# Reshaping a minibinder against single-stranded DNA-binding protein

The binder covers a patch of strands and adjoining loops on single-stranded DNA-binding protein, where exposed valine and tyrosine side chains lie among small polar groups and arginines. The 80-residue minibinder meets it with helices 3 and 4 and the loop between them.

Target sequence: MAGETVITVVGNIVADPELRYTQSGAAVCSFRIASTPRVFDKQTQDYRDGEPLYLSCSVWREPAEHVAESLQRGARVIVQGRLKQRSYEKDGEKRTVVELDVDEIGPSLRYATVKVQKAQRSGGDGGLRPQQAPRGGGDPWATQGARSAASSGGQRSFDDEPPF

Starting binder: HRKISFKEFKYLYKNGGVDSIKKLVKEVADEDDLEILEEIINQGEHLLKGLDDFSKDEKAYTLYQMLKQQFSEYFEDDEQ

A model of the two together, with the target as the first chain:
């Protein structure tokens, strides 16, 4: 990775996440966030709310589906990703946009709690164990295999503890 | 508690702004929740001011959803 600008932003989703698929079948979820920085005010010697940052975000592949299922307009989120700038022409005018290619996203727990669920179509419970690798295949019904691949009651990933 | 509909919320937001929304939540919500509800309202209004491509209806819907995400018991189920 050369020259990419990685940022972390905490903000609210302000436009409904939209899930779509490319011609090759890759999932992408697009949404927009708004984040309000705290800015030092020299006159008061204290911090105040600055101008909001608005940022269009894209999440790709399996996480895109998880975002579309899990997060809605209004949700407070923590997003980390790579800034990209692109230009295009519309109606004879050059337009420049800045977007965020998301690497990681999660709900903020500042004002809420969450329950983590295994990513399954049927609303499965339980969690994935950190050592699981038996389900590499494209079998659409590998959900049963993932459950049976759970070999011991050992430690799951330290961030991933689905109690249901 | 009675639940706030988006129709009522939108009307109050468009005609009276966040002050009307604060009055509405004070009428409906438990006192223990008011501090956080008002914080969300204030932060939401600040965020929404700069969304110049959003209609007032869309701003209302975004604020409604911001509140509902954390206090779903006070708001009616979604309508599209």
């Amino acid at each position: 990775m050369a020259g990419e600008t990685v940022i972390t932003v905490v903000g609210n989703i302000v436009a409904d996440p939209e899930l779509r698929y490319t011609q090759s079948g890759a999932a992408v979820c697009s949404f927009r966030i708004a984040s309000t920085p705290r800015v030092f005010d020299k006159q008061t010697q204290d911090y105040r709310d600055g101008e909001p940052l608005y940022l269009s975000c894209s999440v790709w592949r399996e996480p895109a589906e998880h975002v579309a299922e899990s997060l809605q307009r209004g949700a407070r989120v923590i997003v980390q990703g790579r800034l990209k700038q692109r230009s295009y022409e519309k109606d004879g005018e050059k337009r420049t946009v800045v977007e965020l290619d998301v690497d990681e996203i999660g709900p903020s727990l500042r004002y809420a709690t969450v329950k983590v669920q295994k990513a399954q179509r049927s609303g499965g419970d339980g969690g994935l164990r950190p050592q699981q690798a038996p389900r590499g295949g494209g079998d659409p019904w590998a959900t049963q295999g993932a459950r049976s691949a759970a070999s011991s009651g050992g430690q799951r990933s330290f961030d991933d503890e689905p109690p249901f | 508690h009675r639940k706030i509909s988006f129709k009522e919320f939108k009307y109050l937001y468009k005609n009276g702004g966040v002050d009307s929304i604060k009055k509405l939540v004070k009428e409906v919500a438990d006192e223990d929740d008011l501090e956080i509800l008002e914080e969300i309202i204030n932060q939401g209004e600040h965020l929404l001011k700069g969304l110049d491509d959003f209609s007032k209806d869309e701003k209302a819907y975004t604020l409604y959803q911001m509140l509902k995400q954390q206090f779903s018991e006070y708001f009616e189920d979604d309508e599209q």

All structures and outcomes here are computational predictions, not measurements. Each round makes its swaps in the working design, the best binder so far, and only improvements carry forward.

## 1. p.Met66Phe/p.Gln69Met

On helix 4, Met66 rests against target Asn12 and Gly74, and Gln69 against target Gly74 and Ala75. The variant's predicted affinity decreases. Met69 adds target Gln72, but Phe66 loses Gly74, and hydrogen bonds to target Tyr111 and Val14 disappear elsewhere, suggesting a shifted fit.

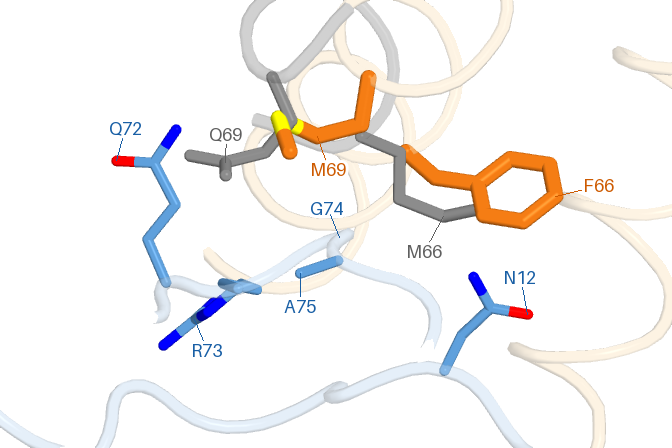
The p.Met66Phe/p.Gln69Met swaps near target Asn12, Gly74 and Ala75, with old side chains gray, new ones orange and target residues blue. Each close-up shows one of several predicted models, with close polar atoms joined by dashes; some don't hold up in repeat predictions, and the text doesn't count them.

## 2. p.Glu58Asp

Glu58, on helix 4, only grazes target Arg73. The model suggests that shortening it lowers affinity. Asp58 gains a salt bridge and a backbone hydrogen bond with Arg73, while binder Gln65 loses its packing there. These contacts do not readily explain the decline.

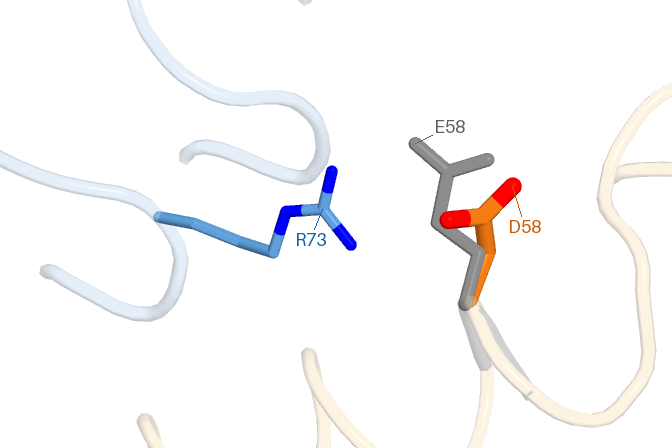
The p.Glu58Asp swap beside target Arg73, with the old binder superposed on the new pose.

## 3. p.Asp53Met/p.Gln65Val

The binder loop's Asp53 forms a salt bridge with target Arg32, and helix 4's Gln65 leans on target Arg73. Predicted binding is greatly diminished. No reliable pose emerges, though the lost charge pair is a plausible cause.

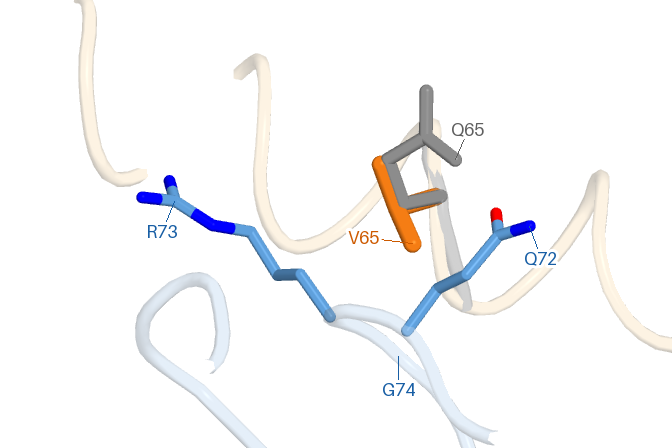
The p.Gln65Val swap near target Arg73, overlaid on the earlier pose.

## 4. p.Leu47Phe

Leu47, on helix 3, nestles against target Asn12, Ala34 and Ser35, its backbone hydrogen-bonded to target Tyr54. The prediction is a large setback. The binder cannot be placed with confidence, perhaps because the ring is too bulky against these strands.

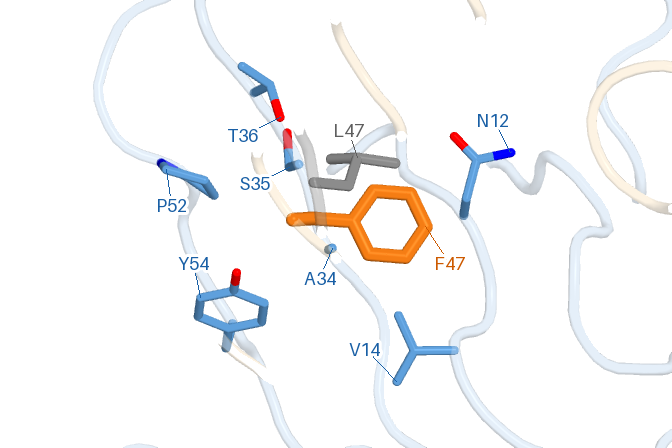
The p.Leu47Phe swap among target Asn12, Ala34, Ser35 and Tyr54.

## 5. p.His46Gln/p.Thr62Ser

His46, on helix 3, touches target Thr36, Asp49, Gly50 and Pro52. Thr62, on helix 4, fits against target Val14 and Arg73, hydrogen-bonding to both. Computed affinity drops sharply. The docking becomes uncertain, and losing either the ring or the methyl group could be responsible.

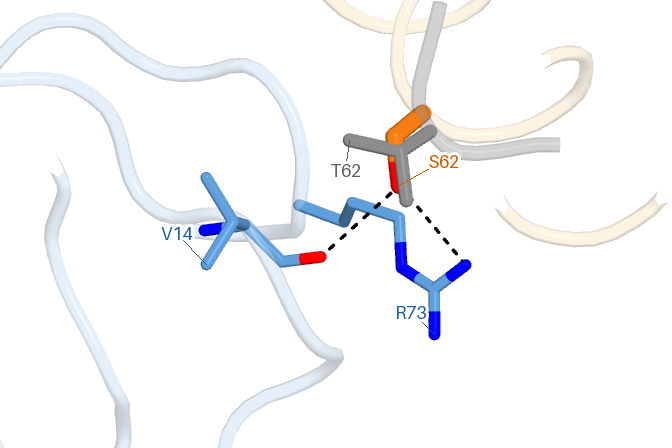
The p.Thr62Ser swap beside target Val14 and Arg73.

## 6. p.Leu47Asp/p.Gln69Tyr

Binder Leu47 lies on target Asn12, Ala34 and Ser35, and binder Gln69 on target Gly74 and Ala75. The model suggests higher affinity, and both swaps enter the working design.

Asp47 keeps the backbone bond and adds hydrogen bonds to target Asn12 and Thr36, apparently satisfying polar groups that leucine cannot. Tyr69 covers Gly74 and Ala75, whose small size probably leaves room for a ring. Neither swap can take sole credit.

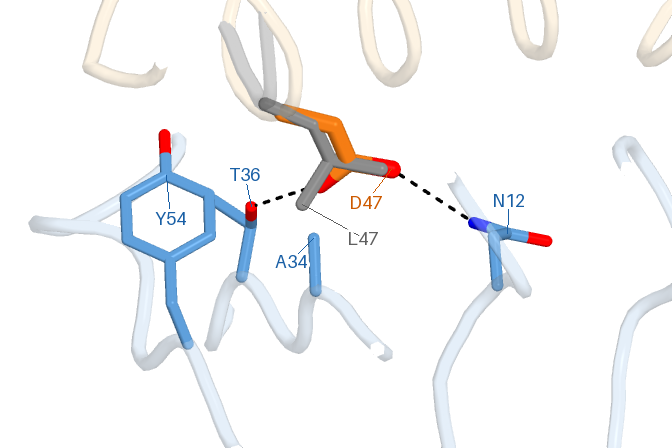
The p.Leu47Asp swap near target Asn12 and Thr36, with the old binder superposed on the new pose.

## 7. p.Gln70Asn

Gln70, on helix 4, sits against target Tyr111. Predicted binding is enhanced, and the swap is kept. Asn70 holds that contact while binder Glu39 and Ile40 gain packing against the same ring, so the shorter amide may let helix 3 settle closer.

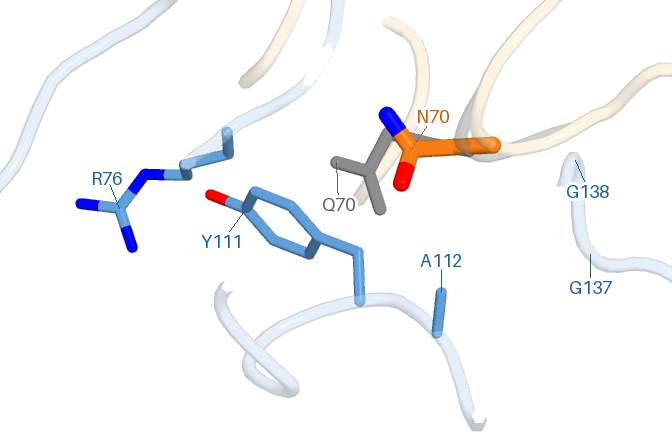
The p.Gln70Asn swap near target Tyr111 and Ala112.

## 8. p.Leu51Tyr/p.Thr62Tyr

Leu51, in the binder loop, spans target Val14 and Tyr54, while binder Thr62 meets target Val14 and Arg73. This is a major computed setback. There is no dependable pose, possibly because the added rings crowd Val14.

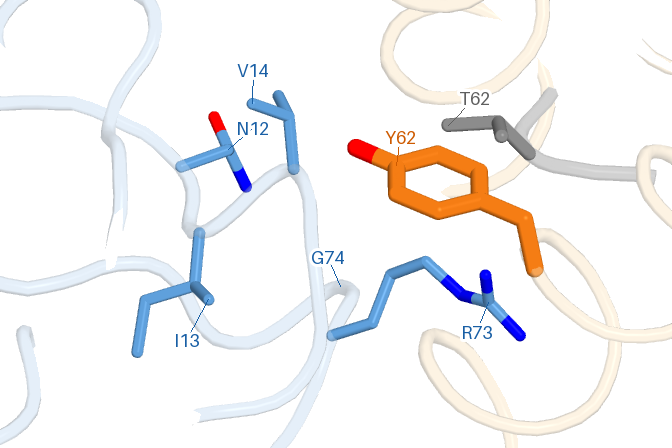
The p.Thr62Tyr swap near target Val14 and Arg73.

## 9. p.Leu48Lys/p.Leu51Lys

Leu48, on helix 3, brushes target Tyr54, and binder Leu51 covers that ring and target Val14. Expected affinity falls steeply. The model finds no convincing arrangement, and charged lysines probably suit this hydrophobic patch poorly.

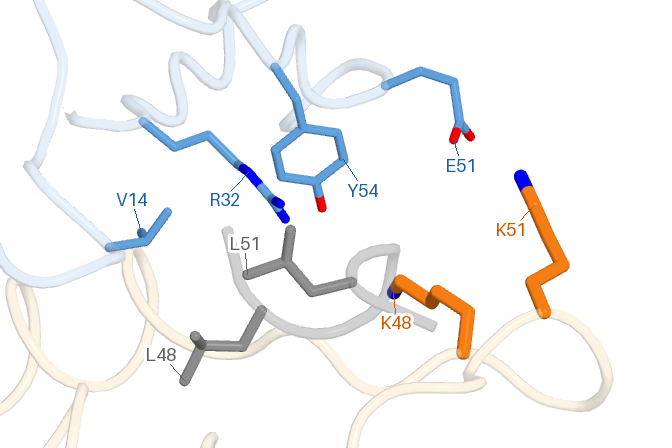
The p.Leu48Lys/p.Leu51Lys swaps near target Val14 and Tyr54, overlaid on the earlier pose.

## 10. p.Glu39Thr/p.Gln43Phe

On helix 3, Glu39 lies against target Tyr111 and hydrogen-bonds to it, while Gln43 skims target Asn12 and Arg76. The model puts affinity lower than before. Both new residues touch Tyr111, but the hydrogen bond and binder Ile40's contact are gone. The added ring seemingly cannot compensate.

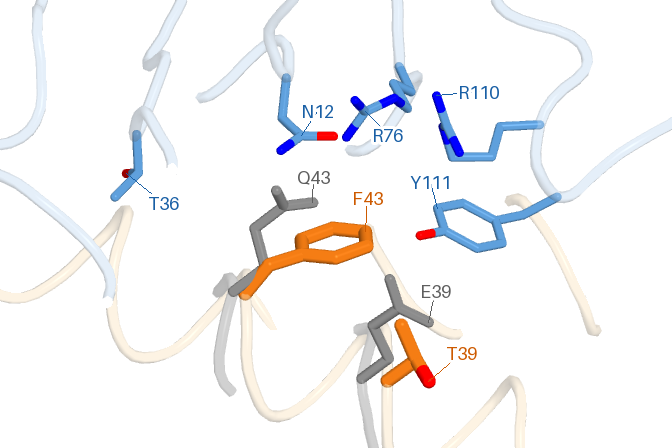
The p.Glu39Thr/p.Gln43Phe swaps near target Asn12, Arg76 and Tyr111.

## 11. p.Gln65Gly

Binder Gln65 runs alongside target Arg73. Modelled binding is diminished by the swap. Gly65 scarcely reaches the target, and binder Thr62 trades its hydrogen bond with Arg73 for one with the target's Val14 backbone. Glycine likely removes support for the arginine and may loosen the helix.

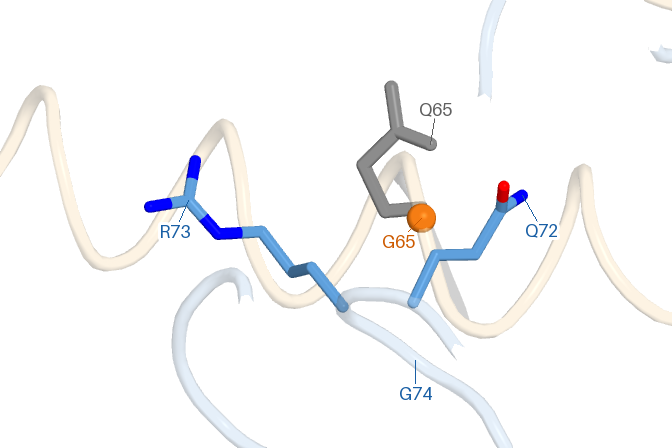
The p.Gln65Gly swap beside target Gln72, Arg73 and Gly74.

## 12. p.Phe54Met/p.Asn70Leu

Phe54, in the binder loop, presses on target Val14, and binder Asn70 on target Tyr111. The result is a predicted setback. Leu70 adds target Ala112, but Met54 nearly loses Val14, and binder Ile40 and Gln65 lose their packing. These losses probably outweigh the gain.

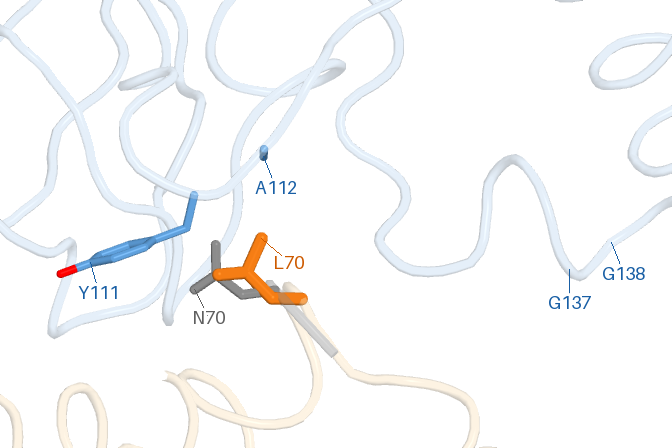
The p.Asn70Leu swap near target Tyr111 and Ala112.

## 13. p.Phe54Tyr/p.Gln65Ser

Binder Phe54 touches target Val14, and binder Gln65 target Arg73. Predicted affinity increases, so both swaps carry forward. The binder's new Tyr54 keeps the packing and hydrogen-bonds to Val14's backbone, while Ser65 still reaches Arg73. The added bond is a plausible explanation, although neither swap is tested alone.

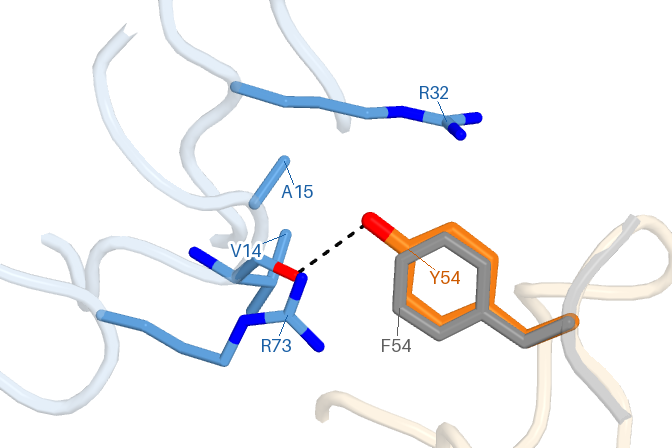
The p.Phe54Tyr swap near target Val14 and Ala15.

## 14. p.Tyr61His/p.Tyr69Gln

On helix 4, Tyr61 flanks target Arg73, and Tyr69 now covers target Gln72, Gly74 and Ala75. The model suggests weaker binding. His61 retains its contact, but Gln69 holds only Ala75. Reduced coverage may be the cost, despite a new hydrogen bond from binder Gln43 to target Arg76.

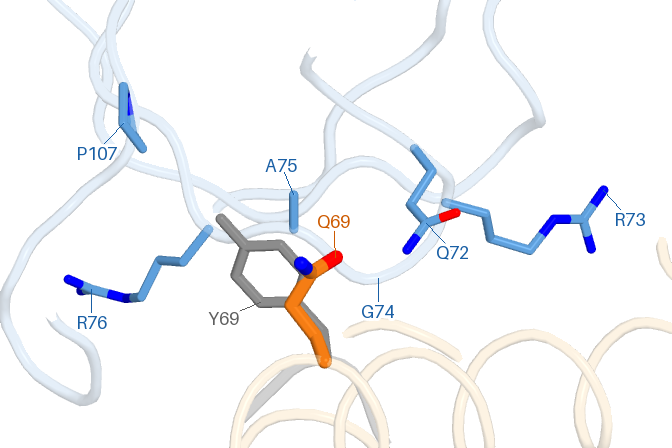
The p.Tyr69Gln swap near target Gln72, Gly74 and Ala75.

## 15. p.His46Arg

Binder His46 contacts target Thr36 and hydrogen-bonds to target Asp49. Predicted binding is essentially unaffected, so histidine stays. Arg46 forms a salt bridge with Asp49 but approaches target Arg38, and the attraction and repulsion may cancel.

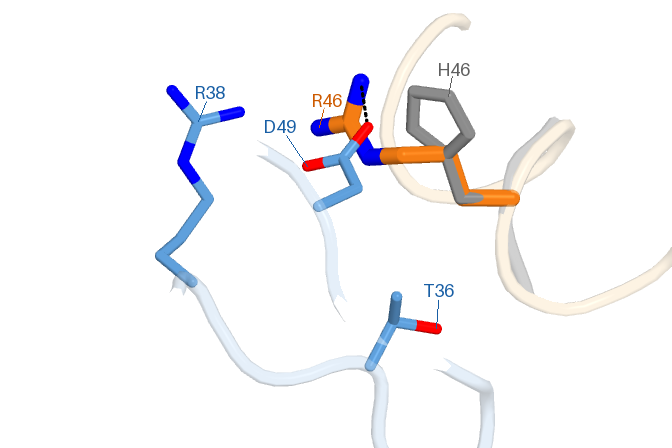
The p.His46Arg swap among target Thr36, Arg38 and Asp49.

## 16. p.Tyr69Thr

Binder Tyr69 stretches across target Gln72, Gly74 and Ala75. The swap is a computed setback. Thr69 reaches only Gly74, although binder Gln43 again bonds to target Arg76. This single swap supports the idea that broad coverage matters here.

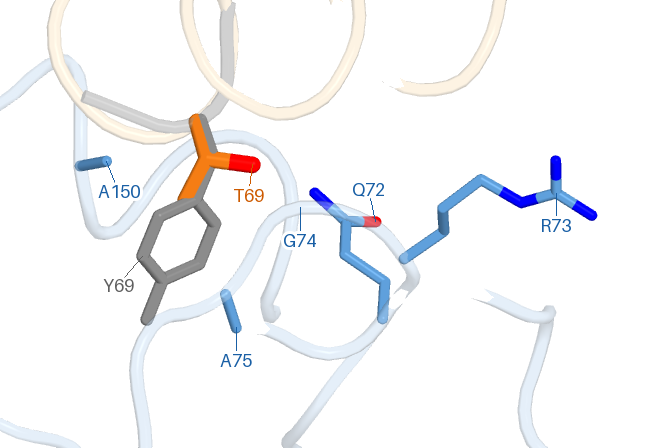
The p.Tyr69Thr swap near target Gln72, Gly74 and Ala75, with the old binder superposed on the new pose.

## What this target wants from a binder

The best design comes from round 13 and carries p.Leu47Asp/p.Phe54Tyr/p.Gln65Ser/p.Gln69Tyr/p.Gln70Asn. It is predicted to bind far better than the start, with a confidently modelled interface.

Final binder: HRKISFKEFKYLYKNGGVDSIKKLVKEVADEDDLEILEEIINQGEHDLKGLDDYSKDEKAYTLYSMLKYNFSEYFEDDEQ

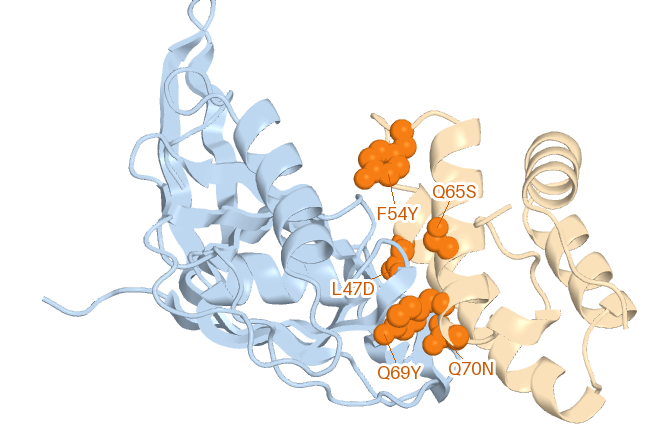
The final complex, with the target pale blue, the binder pale orange and side chains changed from the start as orange spheres.

On the target's strands, the predictions favor a compact hydrogen-bond acceptor at binder position 47, facing target Asn12 and Thr36. Around target Val14, they favor the binder's hydrophobic Leu51, small Thr62 and a ring at 54, ideally one that can donate a hydrogen bond. An acid at binder position 53 appears worth keeping opposite target Arg32.

Target Arg73 is best flanked by binder Glu58, Tyr61, Thr62 and Ser65, with a broad aromatic at 69 covering the neighboring glycine and alanine. Target Tyr111 is best enclosed by binder Ile36, Ile40, a hydrogen-bonding Glu39 and a short amide at 70.

The predictions argue against a bulky ring at binder position 47, a shorter acid at 58, glycine at 65 and a small residue at 69. Less certainly, because those swaps come in pairs, they also discourage charge or extra bulk around target Val14.